The site considered here, on a head-tail connector protein from the Brucella/Ochrobactrum group, poses a mixed chemical problem. It presents a β-strand with backbone groups available for hydrogen bonding, nonpolar side chains to be covered, and nearby aspartates and serines that need water or a polar partner. A 65-residue minibinder has to accommodate all of these at once. All structures and effects on binding described here are computed from predicted models of the interface, and none is measured.

Target sequence: MLAPVRLSISAIMPVTLADAKAHVGAVGFTDDDPQLEGFIKAAVGSLERTLTTALVDQSWRQDLGCWSTITILRPGPVIDVSSVKYVDESGEVRTLPASSYGLFADVSGYYLQIFNRDLPRLADRPDAISVIYSCGFDADTFPPELKTAILLHVGLLFSFRGDPQVPRIEDNSAYQALIWPYRKPKV

Starting binder sequence: DEVIRLDDPFVVEIHRDGRVPIRYRDGDSIHLLIFRYDGPPTPAQVRAAIRHARRAYRRRQRAAQ

Backbone model:
């Protein structure tokens, strides 16, 4: 099973430029807007890595070399399996009918489940199957504590802009307290 | 066990063992999402599962056009 690959990510962030400007005291100025937008993206990306979680709408591909009844999909939360495509024995790309699979979710995560027992034969390659899926938090119910954590990180980056030694957000106790409920247990 | 019909296209089942299967139609295809909880699902858990399914449905509608 190859590593999953991100195909796209939305430019719509869970924190607005206006929110960031209010946080750092830049309301009424536009000089720092491009830098603040960059800090928002950096803070969100850092938090996605820390939580191993898709906070922003994004699309991913998971490649497989053979059929499996259950395939774990990361990062979560997974919204939908958009398609399951495969390369058949003749080398043609086909689409598995949606009736042959479903999205399964439990406390452990998100999974593709394949129901069909008469699965087609595949080309002999590590990417014979491609699962396309969408991930991300629902913007309408995005946790306020994660918004606050992002803003704390933006504030840190803004305060130390131009400084080669930026303090680590991971060492900030308020940040850690805010994100703690969203951390995944170690395997 | 309960079967709840929502506005087309959703059908929701609520099972005492914690499963909440949700089926929805998109064209000629029926898609399945299955949420599993510890013990009988609470009303809040069922609402969250339905919200998830609606979000998945909306994404398919936008992707189709």
């Amino acid at each position: 099973m190859l590593a999953p690959v991100r195909l796209s990510i939305s430019a719509i962030m869970p924190v607005t430029l206006a929110d960031a400007k209010a946080h750092v005291g830049a309301v009424g100025f536009t000089d720092d807007d491009p830098q603040l937008e960059g800090f928002i993206k950096a803070a969100v990306g850092s938090l996605e890595r820390t939580l191993t979680t898709a906070l922003v709408d994004q699309s991913w591909r998971q490649d497989l070399g053979c059929w499996s009844t259950i395939t774990i999909l990361r990062p979560g939360p997974v919204i939908d399996v958009s398609s399951v495509k495969y390369v058949d024995e003749s080398g043609e790309v086909r689409t598995l009918p949606a009736s042959s699979y479903g999205l399964f979710a439990d406390v452990s995560g998100y999974y593709l489940q394949i129901f069909n027992r008469d699965l087609p034969r595949l080309a002999d390659r590590p990417d014979a199957i491609s699962v396309i899926y969408s991930c991300g938090f629902d913007a309408d119910t995005f946790p306020p504590e994660l918004k606050t954590a992002i803003l704390l990180h933006v504030g840190l980056l803004f305060s130390f802009r131009g400084d080669p030694q930026v303090p680590r957000i991971e060492d900030n106790s308020a940040y850690q307290a805010l994100i703690w409920p969203y951390r995944k247990p170690k395997v | 066990d309960e079967v709840i019909r929502l506005d087309d296209p959703f059908v929701v089942e609520i099972h005492r063992d914690g499963r909440v299967p949700i089926r929805y139609r998109d064209g000629d295809s029926i898609h399945l999402l299955i949420f599993r909880y510890d013990g009988p699902p609470t009303p809040a858990q069922v609402r969250a599962a339905i919200r998830h399914a609606r979000r998945a449905y909306r994404r398919r509608q936008r992707a189709a056009q």

In the starting model, the binder's fourth strand pairs with the target backbone at Leu103 and Ala105 through binder residues Leu32, Ile34 and Arg36. The binder's helix lies across target Ile79 and Asp80, with binder Arg55, Arg59 and Arg60 forming salt bridges to target aspartates. Each trial makes one substitution in the baseline, the best design up to that point.

## Trial 1: A56V

Predicted binding of the target deteriorates sharply after A56V. Binder Ala56 lies on the helix, against target Ile79 and Asp80, and the valine variant cannot be placed on the target with confidence. A β-branched side chain may be too wide for this spot, and it also suits a helix less well. The starting design remains the baseline.

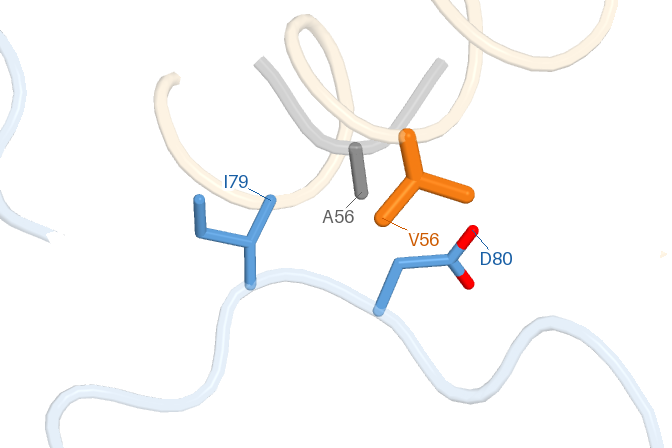
Close-up of A56V with target Ile79 and Asp80, showing the old side chain in gray, the new one in orange and target residues in blue. Dashes in these pictures mark polar contacts in a single prediction; the text follows the consensus of the predictions, so the two can differ.

## Trial 2: F35L

With F35L applied, binding is expected to be greatly reduced. On the binder's pairing strand, leucine touches target Ala105 just as Phe35 does. Elsewhere, binder His31 gains contact with target Ala98, while binder His52 loses target Tyr110. These shifts hardly explain so large a penalty, though the aromatic ring may help hold strand and helix in position. Phe35 stays.

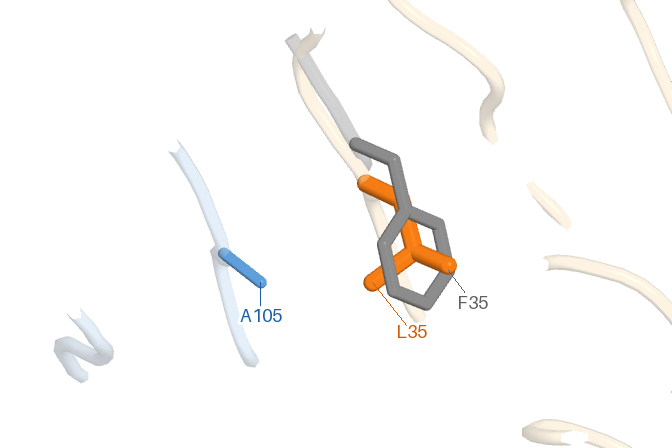
Close-up of F35L with target Ala105.

## Trial 3: A56M

Under A56M, the computed affinity falls steeply. The close fit of binder Ala56 against target Ile79 and Asp80 gives way to an uncertain binding arrangement. Methionine is flexible and comfortable in helices, so its failure alongside valine suggests that size is the common difficulty. The baseline is unchanged.

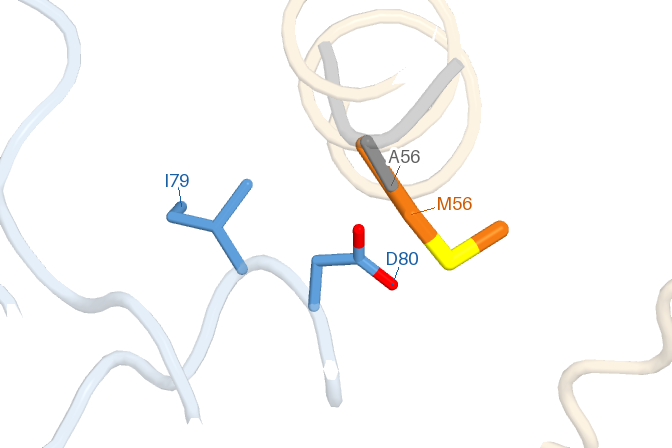
Close-up of A56M with target Ile79 and Asp80.

## Trial 4: A56Y

In the modelled complex, the A56Y variant binds far less favorably than the baseline. No reliable placement emerges here either. An aromatic ring probably cannot fit where the binder's alanine methyl group meets target Ile79 and Asp80, and the substitution is discarded.

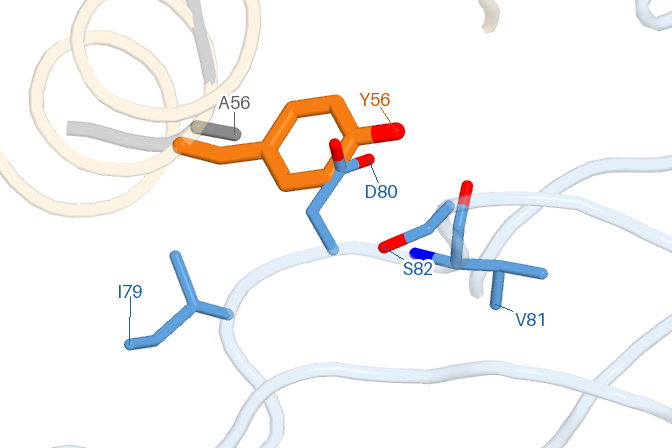
Close-up of A56Y, with the variant laid onto the earlier design's pose, beside target Ile79, Asp80, Val81 and Ser82.

## Trial 5: Y24L

After Y24L, predicted binding worsens considerably. Binder Tyr24, on the third strand, only grazes target Asp80, and leucine has no persistent target contact. The hydrogen bond from binder Arg59 to target Ser134 also disappears. The tyrosine may matter indirectly, by supporting neighboring parts of the binder, and it is retained.

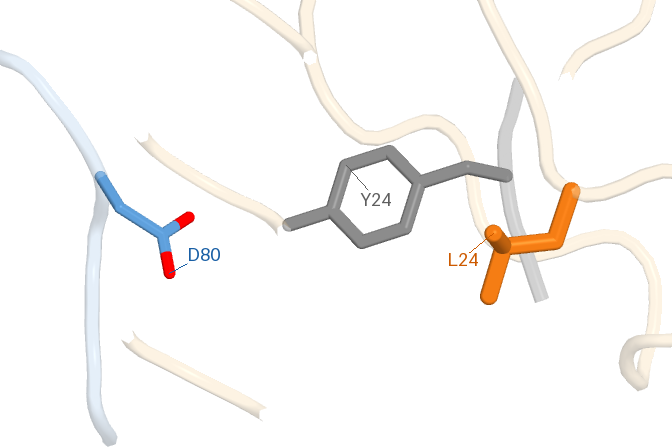
Close-up of Y24L with target Asp80.

## Trial 6: I34T

With I34T in place, modelled binding is enhanced. Like isoleucine, binder Thr34 forms backbone hydrogen bonds with target Leu103 and Ala105 and rests against target Phe104. The gains lie on either side: binder Leu32 now reaches Phe104, and binder Arg36 hydrogen-bonds to target Tyr111. Threonine keeps the β-branching that suits a strand, and its smaller size may let its neighbors settle closer. This variant becomes the baseline.

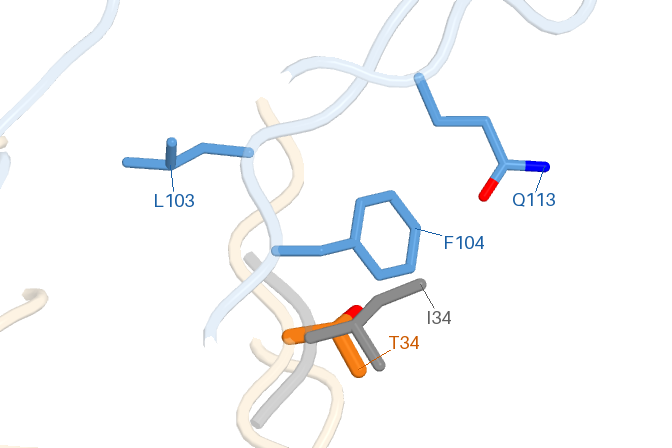
Close-up of I34T with target Leu103, Phe104 and Gln113.

## Trial 7: L33N

Under L33N, the expected affinity drops markedly. Binder Leu33 makes a nonpolar contact from the pairing strand to target Leu103, whereas the asparagine variant has no dependable bound geometry. A polar amide is a poor partner for leucine and is less inclined to form a strand, and either could account for the loss. Leu33 is kept.

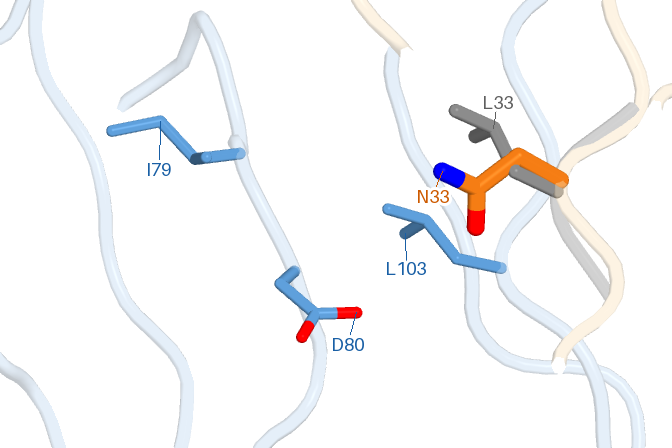
Close-up of L33N with target Ile79, Asp80 and Leu103.

## Trial 8: Y24R

The Y24R variant is predicted to bind less favorably than the baseline. Arginine could in principle pair with target Asp80, which binder Tyr24 brushes, but it forms no lasting contact with the target. Binder Leu32 also loses its contact with target Phe104. A complementary charge nearby does not appear to replace what the tyrosine provides, and the baseline stands.

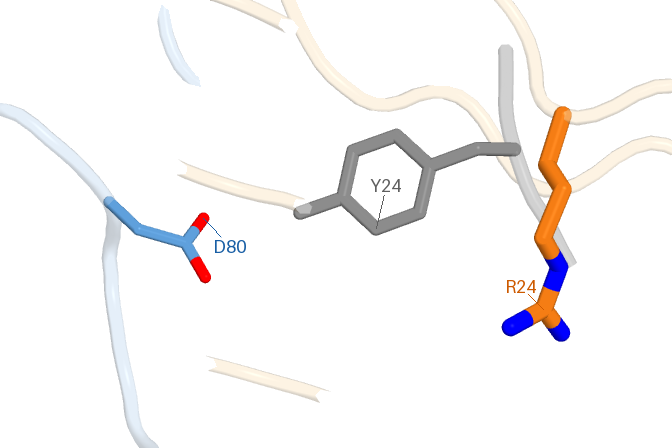
Close-up of Y24R with target Asp80.

## Trial 9: H31R

Computed binding improves after H31R. Binder His31, on the fourth strand, lies against target Ala98. Arginine keeps that contact and adds hydrogen bonds to the target backbone at Val81 and Ser82, plausibly because its long side chain carries donors within reach of the carbonyls.

Binder Arg60 trades its bond to the Val81 backbone for a hydrogen bond and close contact with Ser82. Binder Arg36 loses its bond to target Tyr111, and binder Ala56 no longer touches target Asp80. H31R is carried forward with I34T.

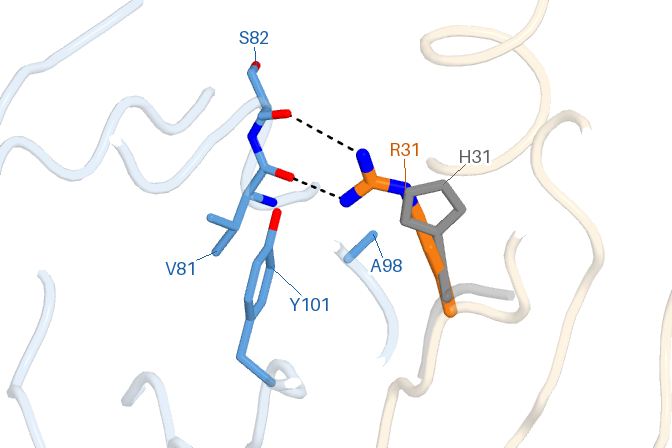
Close-up of H31R with target Val81, Ser82, Ala98 and Tyr101.

## Trial 10: A56Y

With A56Y applied to this newer baseline, binding is predicted to be much weaker. Binder Ala56 now contacts only target Ile79, yet the tyrosine variant again lacks a credible position on the target. The loss of the Asp80 contact does not seem to have opened room for a ring, and alanine stays.

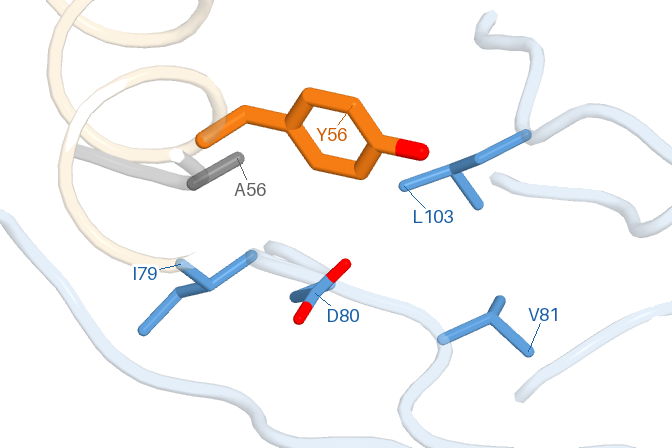
Close-up of A56Y with target Ile79, Asp80, Val81 and Leu103.

## Trial 11: R60E

Under R60E, the modelled affinity declines steeply. Binder Arg60, on the helix, forms a salt bridge with target Asp80 and both touches and hydrogen-bonds to target Ser82. With glutamate, the arrangement of the complex becomes uncertain. Reversing the charge probably turns attraction to Asp80 into repulsion, and the substitution is dropped.

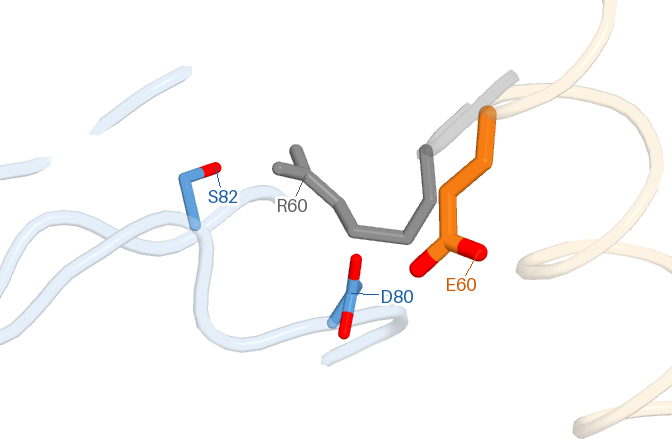
Close-up of R60E with target Asp80 and Ser82.

## Trial 12: R59N

In the computed complex, the R59N variant binds more favorably than the baseline. Binder Arg59 forms a salt bridge with target Asp57, lies against target Ile79 and Ser134, and hydrogen-bonds to Ser134. Asparagine keeps only the hydrogen bond, but it also contacts and hydrogen-bonds to target Asp80. Binder Arg36 regains its bond to target Tyr111.

A short amide linking Asp80 and Ser134 may be worth more than a salt bridge made by a long, mobile side chain. R59N joins the baseline.

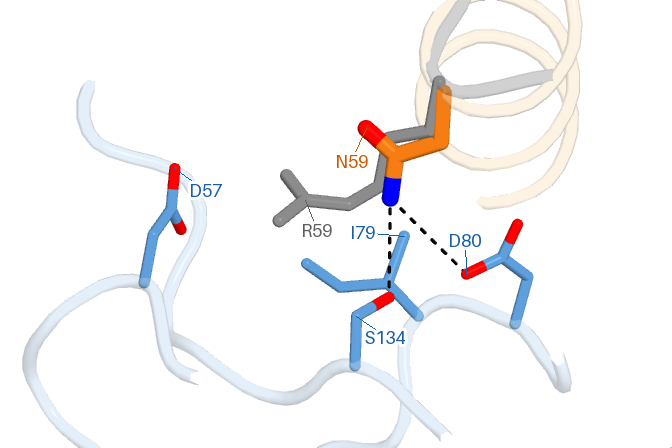
Close-up of R59N with target Asp57, Ile79, Asp80 and Ser134.

## Trial 13: T34P

Predicted binding deteriorates severely after T34P. Binder Thr34 pairs with the target backbone at Leu103 and Ala105 and touches Phe104, while the proline variant has no well-defined bound position. Proline lacks a backbone amide hydrogen and restricts the chain's conformation, so it likely breaks the strand pairing. Threonine remains.

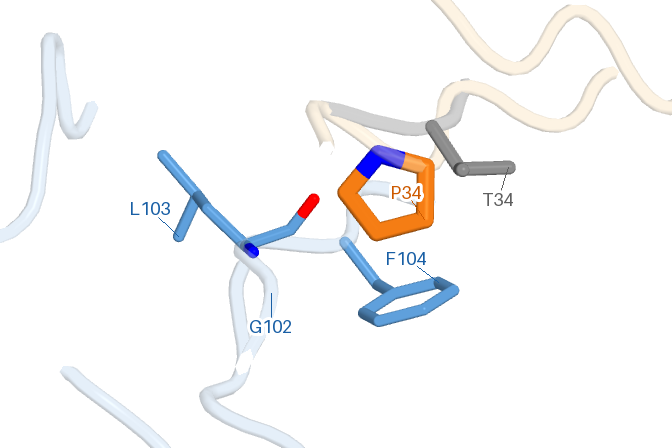
Close-up of T34P, with the variant laid onto the earlier design's pose, beside target Gly102, Leu103 and Phe104.

## Trial 14: F35Y

With F35Y, binding is expected to be reduced. Binder residue 35 still touches target Ala105, but contacts fall away elsewhere: binder Leu32 loses target Phe104, and binder Arg36 and Asn59 lose their hydrogen bonds to target Tyr111 and Asp80, respectively. Since leucine also fares poorly, the position seems to need the shape of an unmodified phenyl ring. Phe35 is retained.

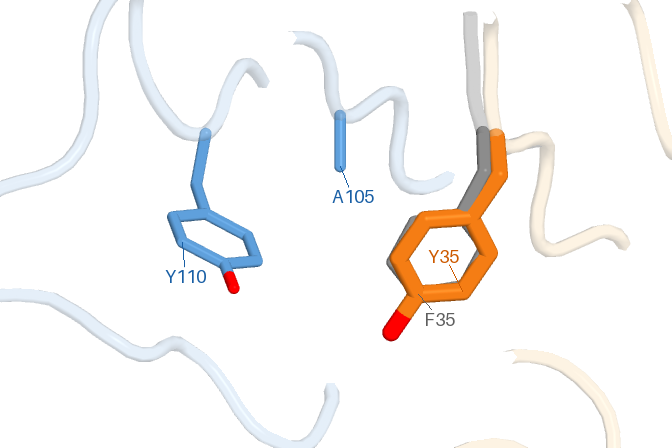
Close-up of F35Y with target Ala105 and Tyr110.

## Trial 15: H52L

Under H52L, the predicted affinity falls a long way. From the helix, binder His52 hydrogen-bonds to the target backbone at Val78 and Ile79 and sits against Ile79 and Tyr110. Leucine cannot form such side-chain bonds and keeps no stable target contact.

Binder Arg36, Asn59 and Arg60 gain contacts with target Phe104, Ile79 and Asp80, respectively, while the Leu32 contact with Phe104 and the Arg36 bond to Tyr111 are lost. The histidine appears to be a polar anchor that these gains cannot replace, and it stays.

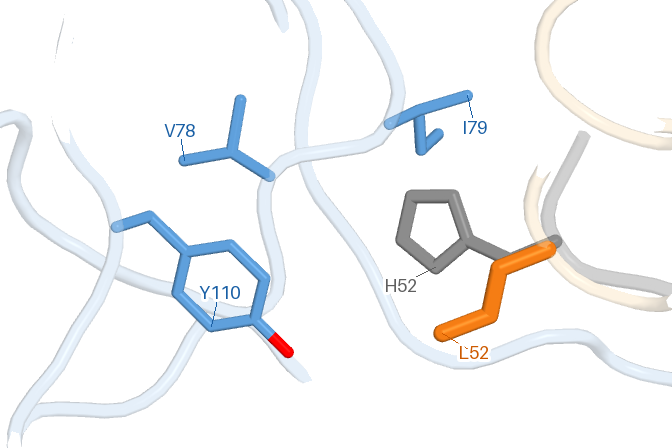
Close-up of H52L with target Val78, Ile79 and Tyr110.

## Trial 16: L32Q

The L32Q variant is modelled to bind about as favorably as the baseline. Glutamine preserves the backbone pairing of binder residue 32 with target Leu103 but gives up the leucine's contacts with target Phe104 and Phe115. This suggests that the backbone matters more here than the side chain. With no clear gain, the baseline keeps Leu32.

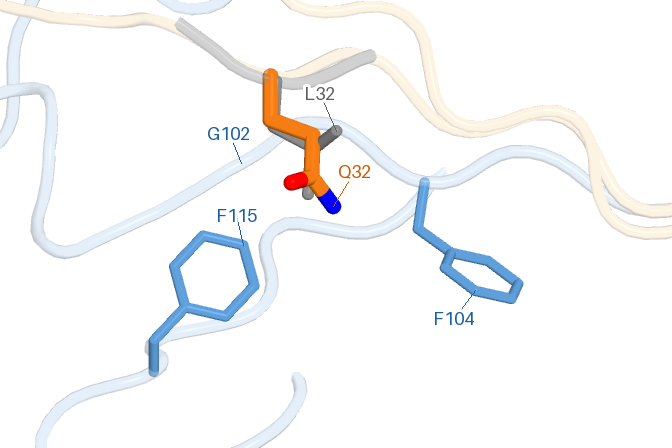
Close-up of L32Q with target Gly102, Phe104 and Phe115.

## Trial 17: R31Q

Computed binding worsens greatly after R31Q. Binder Arg31 hydrogen-bonds to the target backbone at Val81 and Ser82, whereas glutamine only skims target Val81 and Ala98. Like histidine, it is shorter than arginine and may lack the necessary reach or charge.

Binder His52 also loses its close contact with target Ile79, binder Asn59 its close contact with target Asp80, and binder Arg60 its hydrogen bond to Ser82. New interactions of binder Leu32 with target Gly102, binder Arg51 with target Asp138, and Arg60 with the Val81 backbone do not compensate. Arg31 is kept.

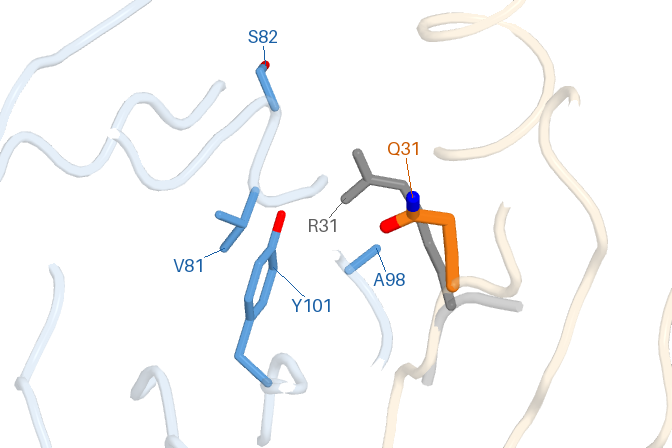
Close-up of R31Q with target Val81, Ser82, Ala98 and Tyr101.

## Trial 18: Y24N

With Y24N applied, predicted binding is strongly reduced. Binder Tyr24 has only marginal contact with target Asp80, yet the asparagine variant cannot be positioned reliably. Nonpolar, charged and polar replacements all fare worse, which points to a structural role for the tyrosine, although the contacts do not establish one. The baseline is unchanged.

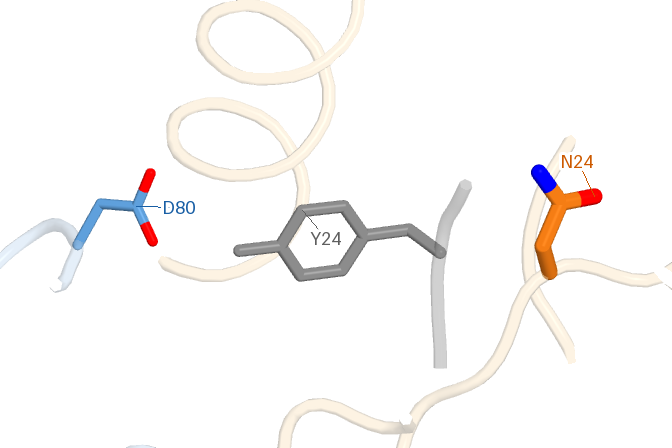
Close-up of Y24N with target Asp80.

## The final design and what the predictions favor

The best design combines I34T, H31R and R59N. It is predicted to bind far better than the starting design, and its interface is modelled with confidence.

Final binder sequence: DEVIRLDDPFVVEIHRDGRVPIRYRDGDSIRLLTFRYDGPPTPAQVRAAIRHARRAYRNRQRAAQ

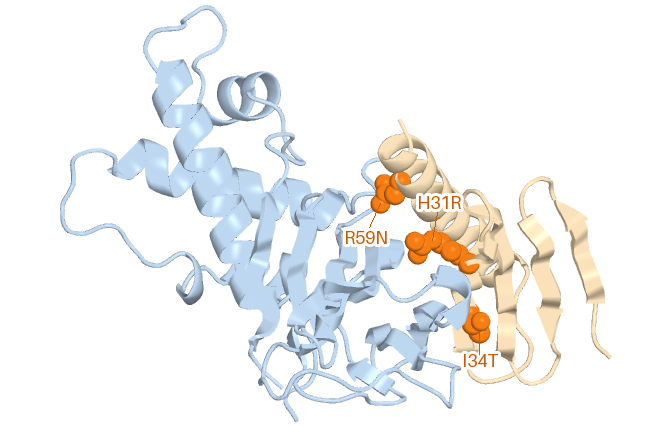
The whole final complex, with the target in pale blue, the binder in pale orange and the side chains that differ from the start as orange spheres.

The predictions favor a binder strand that pairs with target Leu103 and Ala105 through binder positions 32, 34 and 36. Along this strand, they prefer threonine to isoleucine at 34, nonpolar leucine at 33 and phenylalanine at 35, while 32 accepts leucine or glutamine. Arginine at 31 supplies hydrogen bonds to the target backbone at Val81 and Ser82.

On the binder's helix, they favor histidine at 52 for the target backbone at Val78 and Ile79, a small alanine at 56 against Ile79, asparagine at 59 between Asp80 and Ser134, and a positive arginine at 60 beside Asp80. Binder Arg55 keeps its salt bridge to target Asp57, although no trial tests its contribution.

The changes to avoid, according to the models, are added bulk at binder position 56, a negative charge at 60, proline at 34, a polar amide at 33, and the loss of side-chain hydrogen bonds at 31 or 52. Binder Phe35 and Tyr24 are also best preserved, since every replacement tried lowers predicted binding despite their limited contact with the target.